The target is a peptidase C39 domain-containing protein from Gammaproteobacteria.

Target sequence: MNKYRLVKQENEWGCGVACVASLLGIEYDAALKRLEHHKDGKLDEAPLGLDVHEIIWSLADHDLWYIADWRRPAQFPAGSIVCIRGEAPYQSDHYLLMTPQGWMDPWHNTSKNVSAIKADYRDALPIGTEFIVALMPREP

Starting minibinder sequence: SLREKFARLFAKARTPEEALAIYNEESRRISDKMIALAEAGMDDDEVFLTYARDMRILSREYRKALRRLA

A model of the two together, with the target as the first chain:
């Protein structure tokens, strides 16, 4: 799988997993296994989405150094993962990955029925959503 | 304590859906707190560690509630 390719989330809670899979150019299940290592509790007991610290610590384990920026940065380099505040139909906040092709959205079709999740690229973050935090490559 | 606050909130949940709604609301409050701390000039690493601590407490209390409701 190529880095920055479209990766759909496999569950309603899986947007962070899909972003990491695309970022690393690996399979969704491989990314999930990496990320579960840092989760406090098992996904089968409480299938929550990934928290910011779980993503950052998982990437650090594999020599990718990221920071969390709770102030909206002026620029989003490729590899940035942004968390936006969701509105219906989202039950929780949503992650998107900045790529050379635009924002990879693991659940681009959320305004439609949920029978088939589809990923796609966006030119900009979805309108009507609120920025929460950016996970960004730590620069030298 | 923050744990006691979350325990009291989750004790009100009668269904897994209500517990998830509480989790989502409290998670949003934690994120808003981190934004405010960052804007007040707290060091980014300290904000991140505070976030991680608070979210771990929230997640643990949520998981307890789900087991109770199972």
């Amino acid at each position: 799988m190529n880095k920055y390719r479209l990766v759909k989330q496999e569950n309603e809670w899986g947007c962070g997993v899909a972003c990491v899979a695309s970022l690393l150019g690996i399979e969704y299940d491989a990314a999930l296994k990496r990320l579960e290592h840092h989760k406090d509790g098992k996904l089968d007991e409480a299938p929550l989405g990934l928290d910011v610290h779980e993503i950052i610590w998982s990437l650090a384990d594999h020599d990718l150094w990221y920071i969390a920026d709770w102030r909206r940065p002026a620029q989003f380099p490729a590899g940035s993962i942004v968390c936006i505040r969701g509105e219906a139909p989202y039950q929780s906040d949503h992650y998107l990955l900045m790529t050379p092709q635009g924002w990879m959205d693991p659940w681009h079709n959320t305004s439609k029925n949920v029978s088939a999740i589809k990923a796609d690229y966006r030119d900009a973050l979805p309108i009507g959503t609120e920025f929460i935090v950016a996970l960004m490559p730590r620069e030298p | 304590s923050l744990r006691e606050k979350f325990a009291r909130l989750f004790a009100k949940a009668r269904t897994p859906e209500e517990a998830l709604a509480i989790y989502n609301e409290e998670s949003r409050r934690i994120s808003d707190k981190m934004i405010a701390l960052a804007e007040a000039g707290m060091d980014d690493d300290e904000v991140f560690l505070t976030y991680a601590r608070d979210m771990r407490i929230l997640s643990r209390e949520y998981r307890k509630a789900l087991r109770r409701l199972a």

All structures and binding changes described here are computed predictions, not experimental observations.

## Candidate 1

If we introduce Glu39Lys, should we expect the binder to improve?

Yes, improvement is expected. Glu39, on the binder's second helix, only grazes target Arg71, and lysine finds no lasting partner, so the contacts do not explain the gain. Lys39 is carried forward.

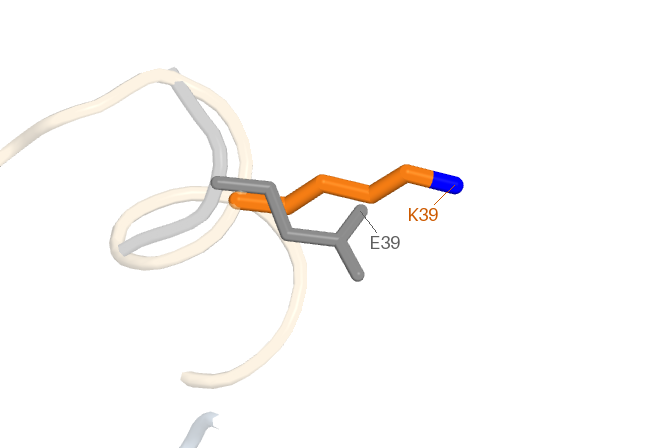
Glu39Lys, with the old side chain gray and the new one orange; target residues, blue in close-ups, are too distant to appear here. Dashes in these pictures mark polar contacts in a single prediction; the description keeps to bonds found in a majority of the models.

## Candidate 2

Does Ser31Asp/Asp44His give the target a stronger partner than the best design so far?

Yes, a stronger partner is predicted. Binder Asp31 hydrogen-bonds to target Trp70 and packs against target Ile132, both of which serine only brushed. On the third helix, binder His44 rests on target Ile67, giving up a salt bridge to target Arg71 but removing a negative charge beside target Asp69. Either substitution could be responsible, and both are kept.

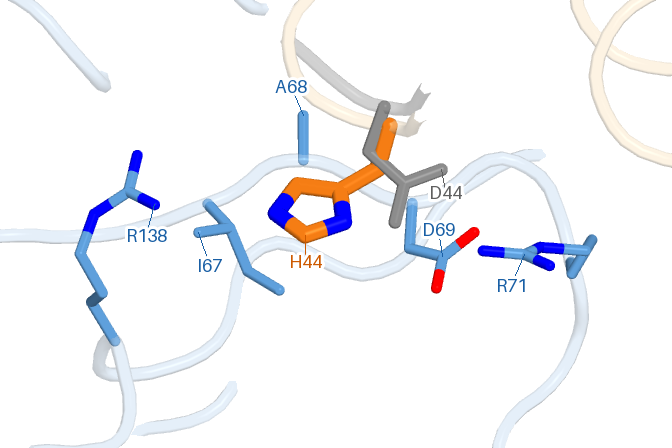
Asp44His with target Ile67, Ala68, Asp69, Arg71 and Arg138.

## Candidate 3

Might the Arg28Ile/Ala52Arg variant be expected to bind more poorly?

Yes, far poorer binding is expected, and no reliable bound arrangement emerges. Binder Arg28 had lain against target Arg85, and binder Ala52 against target His53 and Trp57. A long, charged arginine may not fit beside those rings, though losing Arg28 could also matter. Neither substitution is kept.

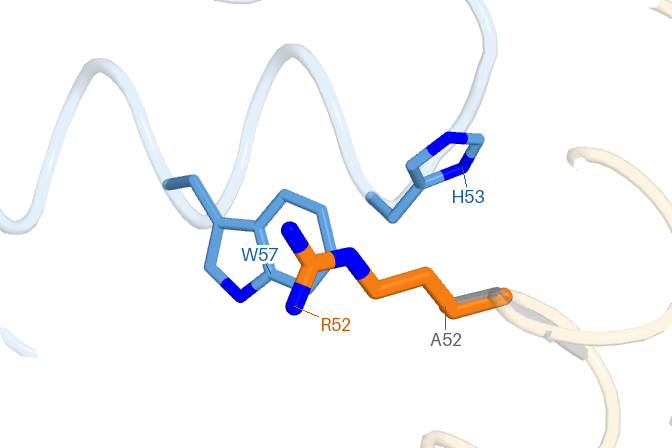
Ala52Arg laid onto the earlier design's pose, with target His53 and Trp57.

## Candidate 4

Is the Asp32Arg/Ala52Ile version a better binder than the best design so far?

No, it is predicted to be poorer and is dropped. Binder Arg32 replaces a salt bridge to target Arg85 with a like charge, although binder Asp31 takes over the pairing. Binder Ile52 still meets target His53 and Trp57, but binder Phe48 loses that tryptophan. Repulsion and crowding are both plausible causes.

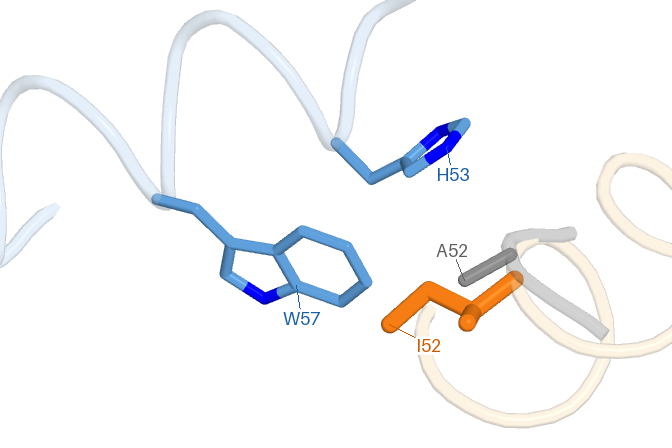
Ala52Ile with target His53 and Trp57.

## Candidate 5

Should we expect an improvement from Asp31Val/His44Pro?

No, expect a decline. Binder Val31 touches target Trp70 and Ile132, but its side chain cannot form aspartate's hydrogen bond. Binder Pro44 loses the packing on target Ile67, and the salt bridge from binder Asp32 to target Arg85 also disappears. Any of these losses may contribute, and Asp31 and His44 stay.

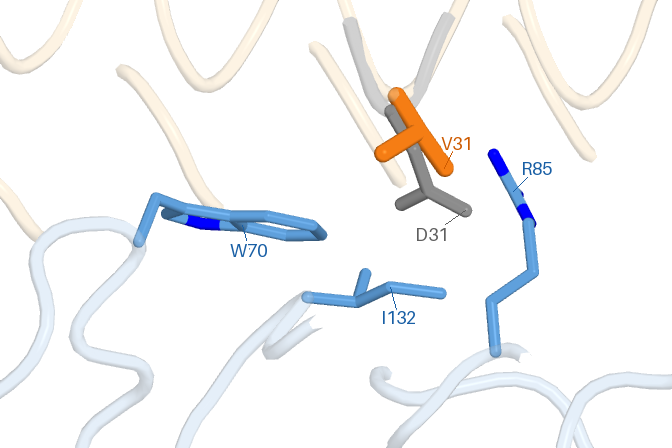
Asp31Val with target Trp70, Arg85 and Ile132.

## Candidate 6

Would Val47Met give the target a stronger partner?

No, a weaker one is predicted. Both side chains reach from the binder's third helix to target Trp70, but with methionine, neighboring binder Phe48 loses contact with target Val52. The longer chain may disturb a snug fit, and valine stays.

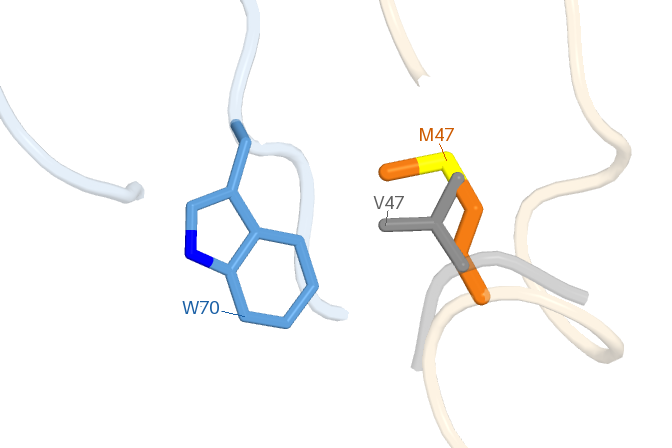
Val47Met with target Trp70.

## Candidate 7

Might Ser27Lys/Phe48Leu bind the target more poorly?

No, it is expected to bind better. Binder Ser27, on the second helix, had no stable partner, whereas lysine forms a salt bridge with target Asp93, despite lying near target Arg85. That arginine now pairs with binder Asp31 instead of Asp32, and binder Lys39 settles against target Arg71.

Binder Leu48 holds on to target His53 and Ile56 but gives up Val52 and Trp57. The rearranged charge pairs may explain the gain, although neither substitution is tested alone. Both are carried forward.

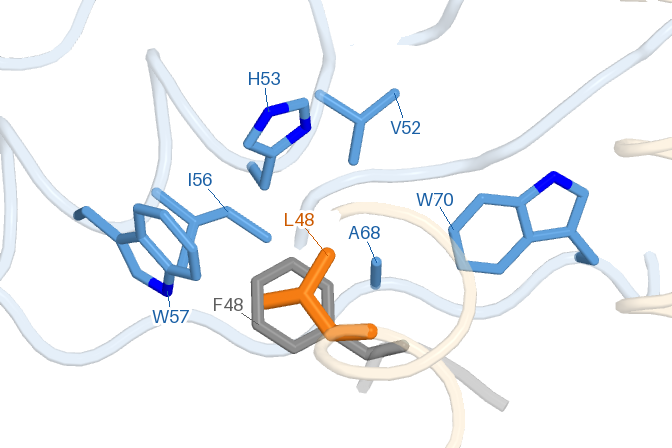
Phe48Leu with target Val52, His53, Ile56, Trp57, Ala68 and Trp70.

## Candidate 8

Is the Lys39Glu/Arg56His version a better binder than the best design so far?

No, they are predicted to be on par. Binder Glu39 lies against target Arg71 as lysine does. Binder His56, on the third helix, hydrogen-bonds to target Asp40, which arginine only skimmed, but binder Arg60 loses its salt bridge to the same aspartate. Gain and loss may cancel, and the pair is not adopted.

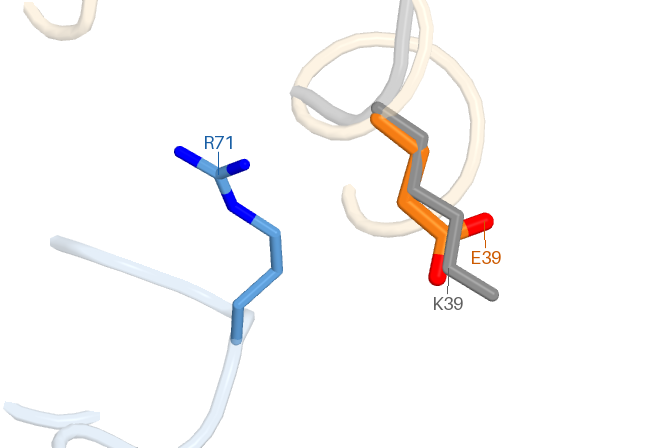
Lys39Glu with target Arg71.

## Candidate 9

If we introduce Met34Glu/Asp45Tyr, should the binder improve?

No, a decline is expected. Binder Glu34 still touches target Trp70, but offers a charged group where methionine offered a nonpolar surface. Binder Tyr45 forfeits aspartate's salt bridge to target Arg138 and finds no replacement. Either could be costly, and both are discarded.

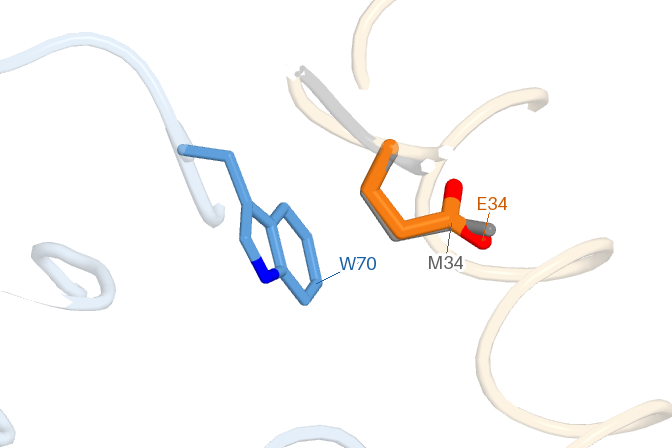
Met34Glu with target Trp70.

## Candidate 10

Does Leu48Phe/Arg56Ile make a stronger partner for the target?

No, an equivalent one is predicted. Binder Phe48 adds target Val52, Trp57 and Trp70 to leucine's contacts, while binder Ile56 trades a glancing touch on target Asp40 for packing against target His53 and Trp57. The contacts do not explain why this broader hydrophobic coverage brings no gain. Leu48 and Arg56 stay.

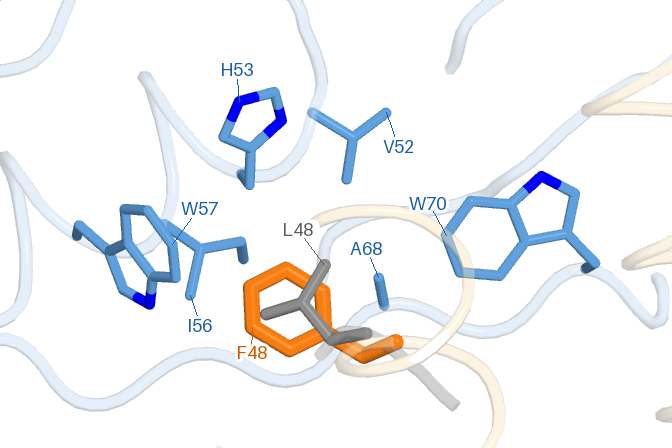
Leu48Phe with target Val52, His53, Ile56, Trp57, Ala68 and Trp70.

## Candidate 11

Might we expect poorer binding from Ser59Ile/Tyr62Ile?

No, predicted binding is similar. Both isoleucines, late in the binder's third helix, meet target Pro47 as their predecessors did. Binder position 62 lets go of target Ala46 while binder Leu66 picks it up, suggesting that this loop accepts several packing arrangements. Neither substitution is kept.

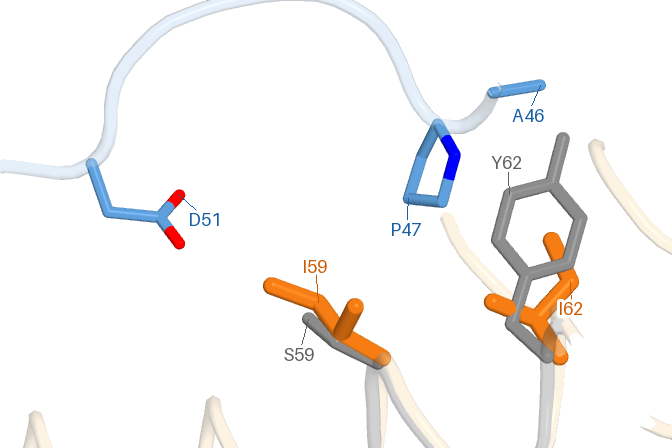
Ser59Ile/Tyr62Ile with target Ala46, Pro47 and Asp51.

## Candidate 12

Is the Tyr23Phe/Lys27Asn version better than the best design so far?

No, it is predicted to be a far poorer binder and is set aside. Binder Tyr23 had rested on target Pro47, and binder Lys27 had paired with target Asp93. The binder now docks differently, with both new residues against target Trp70. The original pair may help position the second helix, but this candidate cannot separate their roles.

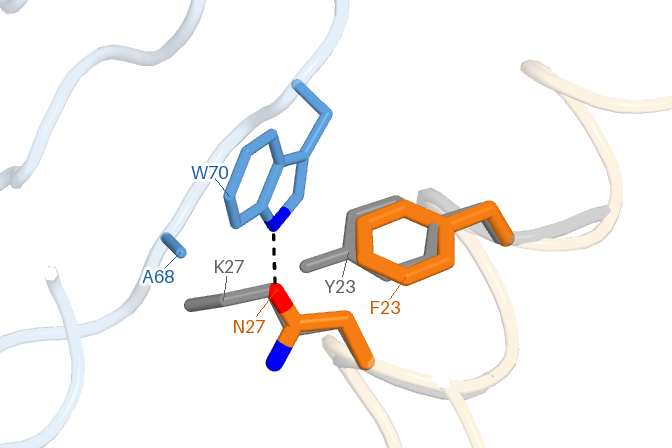
Tyr23Phe/Lys27Asn with target Ala68 and Trp70, the old binder laid onto the new pose.

## Candidate 13

Should we expect Asp31His/Tyr51Leu to improve the binder?

No, expect no meaningful change. Binder His31 loses the hydrogen bond to target Trp70 and the salt bridge to target Arg85, but keeps its packing and hydrogen-bonds to target Asp51. Binder Leu51 covers target Val52, His53 and Trp70 as tyrosine does, so an aromatic ring seems unnecessary there. Asp31 and Tyr51 remain.

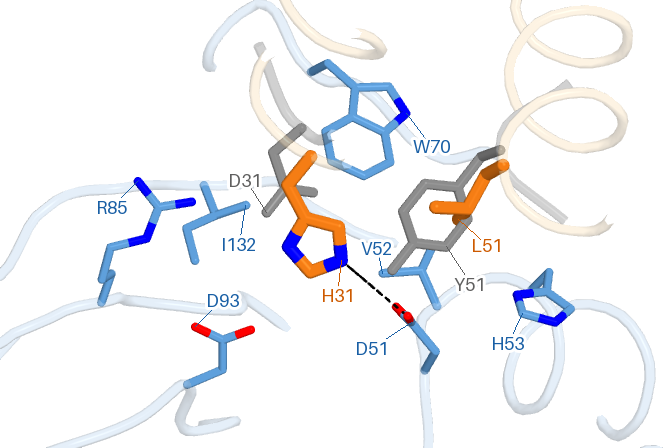
Asp31His/Tyr51Leu with target Asp51, Val52, His53, Trp70, Arg85, Asp93 and Ile132.

## Candidate 14

Would the target find a stronger partner in Lys39Arg/Arg63Gly?

No, the modelled partner is equivalent. Binder Arg39 preserves the contact with target Arg71. Binder Gly63 loses arginine's salt bridge and backbone hydrogen bond to target Asp40, along with packing on target Ala46 and Pro47. Those contacts apparently matter little, unless Arg39 compensates. The pair is not adopted.

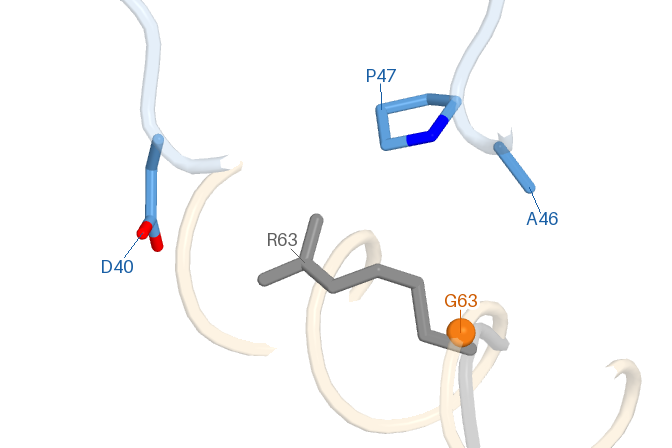
Arg63Gly with target Asp40, Ala46 and Pro47.

## Candidate 15

Might the Arg56Lys variant bind more poorly?

No, similar binding is expected. Both side chains are positive and only brush target Asp40. Binder Tyr51 gains a hydrogen bond to target Asp51 without evident benefit, and Arg56 stays.

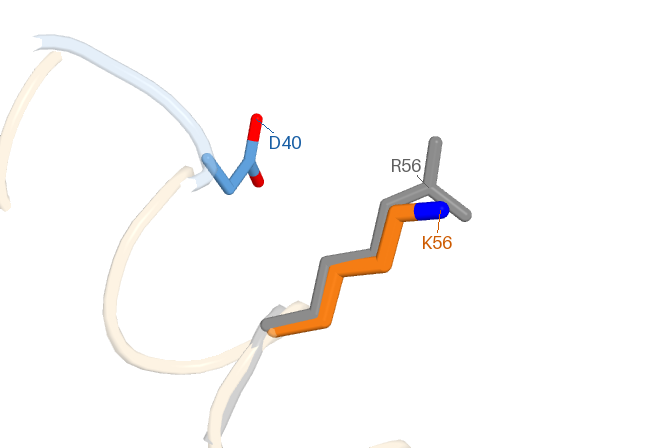
Arg56Lys with target Asp40.

## Candidate 16

Does Lys27Ala/Met34Phe make a better binder than the best design so far?

No, it is predicted to be far poorer, with no trustworthy placement on the target. Alanine cannot supply binder Lys27's salt bridge to target Asp93, and a rigid phenylalanine may fit target Trp70 less well than flexible binder Met34. Both explanations are tentative without a dependable structure, and neither substitution is kept.

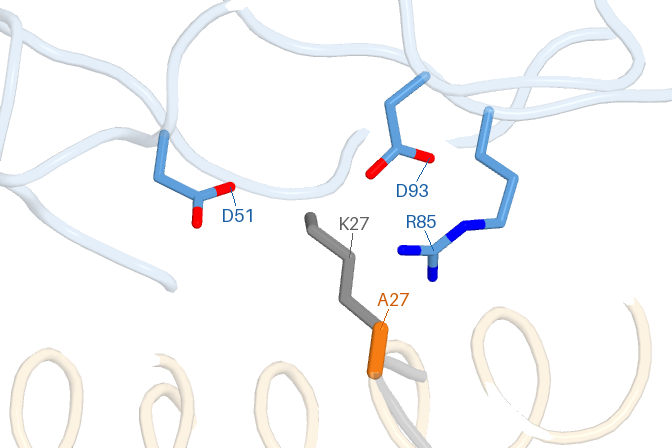
Lys27Ala laid onto the earlier design's pose, with target Asp51, Arg85 and Asp93.

## Candidate 17

If we introduce Tyr23Arg/Lys27Phe, should we expect improvement?

No, expect a large decline. The binder shifts: its Arg23 reaches target His38 and Trp57 instead of Pro47, and its Phe27 lies on target His53 and Ile56 instead of pairing with Asp93. Binder Asp31 also loses target Ile132. This again suggests that Tyr23 and Lys27 together help set the orientation, and both stay.

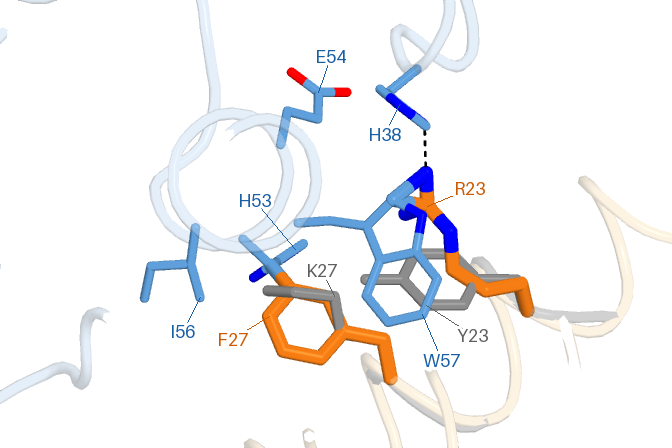
Tyr23Arg/Lys27Phe with target His38, His53, Glu54, Ile56 and Trp57, the old binder laid onto the new pose.

## Candidate 18

Does Lys27Asn/Ala38Leu give the target a stronger partner?

No, an equivalent one is predicted. Binder Asn27 loses the salt bridge to target Asp93, while binder Leu38 extends alanine's contact with target Arg71 to Asp69 and Trp70. The added packing may offset the loss, or the bridge may be dispensable. Since Asn27 is tolerated here, Tyr23Phe probably contributes to the decline in candidate 12. Neither substitution is adopted.

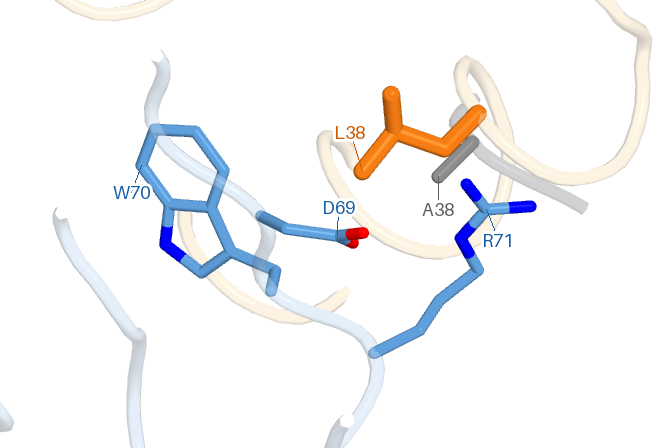
Ala38Leu with target Asp69, Trp70 and Arg71.

## What the predictions favor

The best design overall is candidate 7, which carries Ser27Lys/Ser31Asp/Glu39Lys/Asp44His/Phe48Leu. It is predicted to bind far better than the start, with a confidently modelled interface.

Final sequence: SLREKFARLFAKARTPEEALAIYNEEKRRIDDKMIALAKAGMDHDEVLLTYARDMRILSREYRKALRRLA

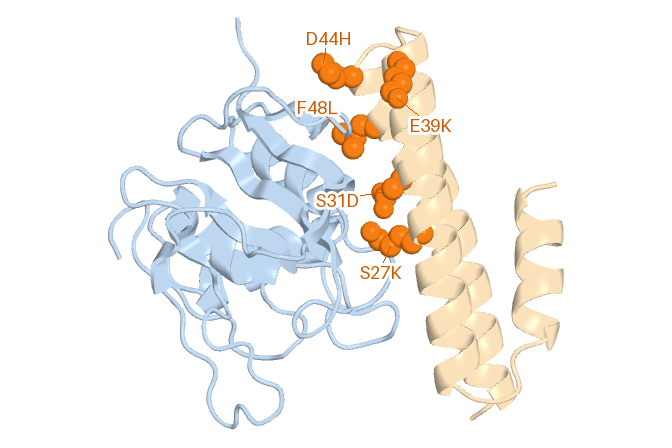
The whole final complex, with the target pale blue, the binder pale orange and side chains that differ from the start as orange spheres.

The predictions favor a closely fitted, largely nonpolar center on the binder's second and third helices. Binder Met34, Ile35, Val47 and Tyr51 surround target Trp70, while binder Leu48 and Ala52 cover target His53, Ile56 and Trp57. Leucine or phenylalanine appears acceptable at binder position 48, and tyrosine or leucine at 51.

Around that center, they favor polar partners: binder Lys27 for target Asp93, binder Asp45 for target Arg138, and a hydrogen-bonding residue at binder position 31, where aspartate also pairs with target Arg85. Binder His44 against target Ile67 and binder Tyr23 against target Pro47 look worth preserving. Lys39 helps when introduced, for unclear reasons, while binder positions 56, 59, 62 and 63 tolerate the substitutions tried.

The predictions argue against methionine at binder position 47 and, most strongly, against replacing Tyr23 and Lys27 together or introducing Arg28Ile/Ala52Arg or Lys27Ala/Met34Phe. They also caution against isoleucine at 52, arginine at 32, valine at 31, proline at 44, glutamate at 34 and tyrosine at 45, although each of these is tested only alongside another substitution.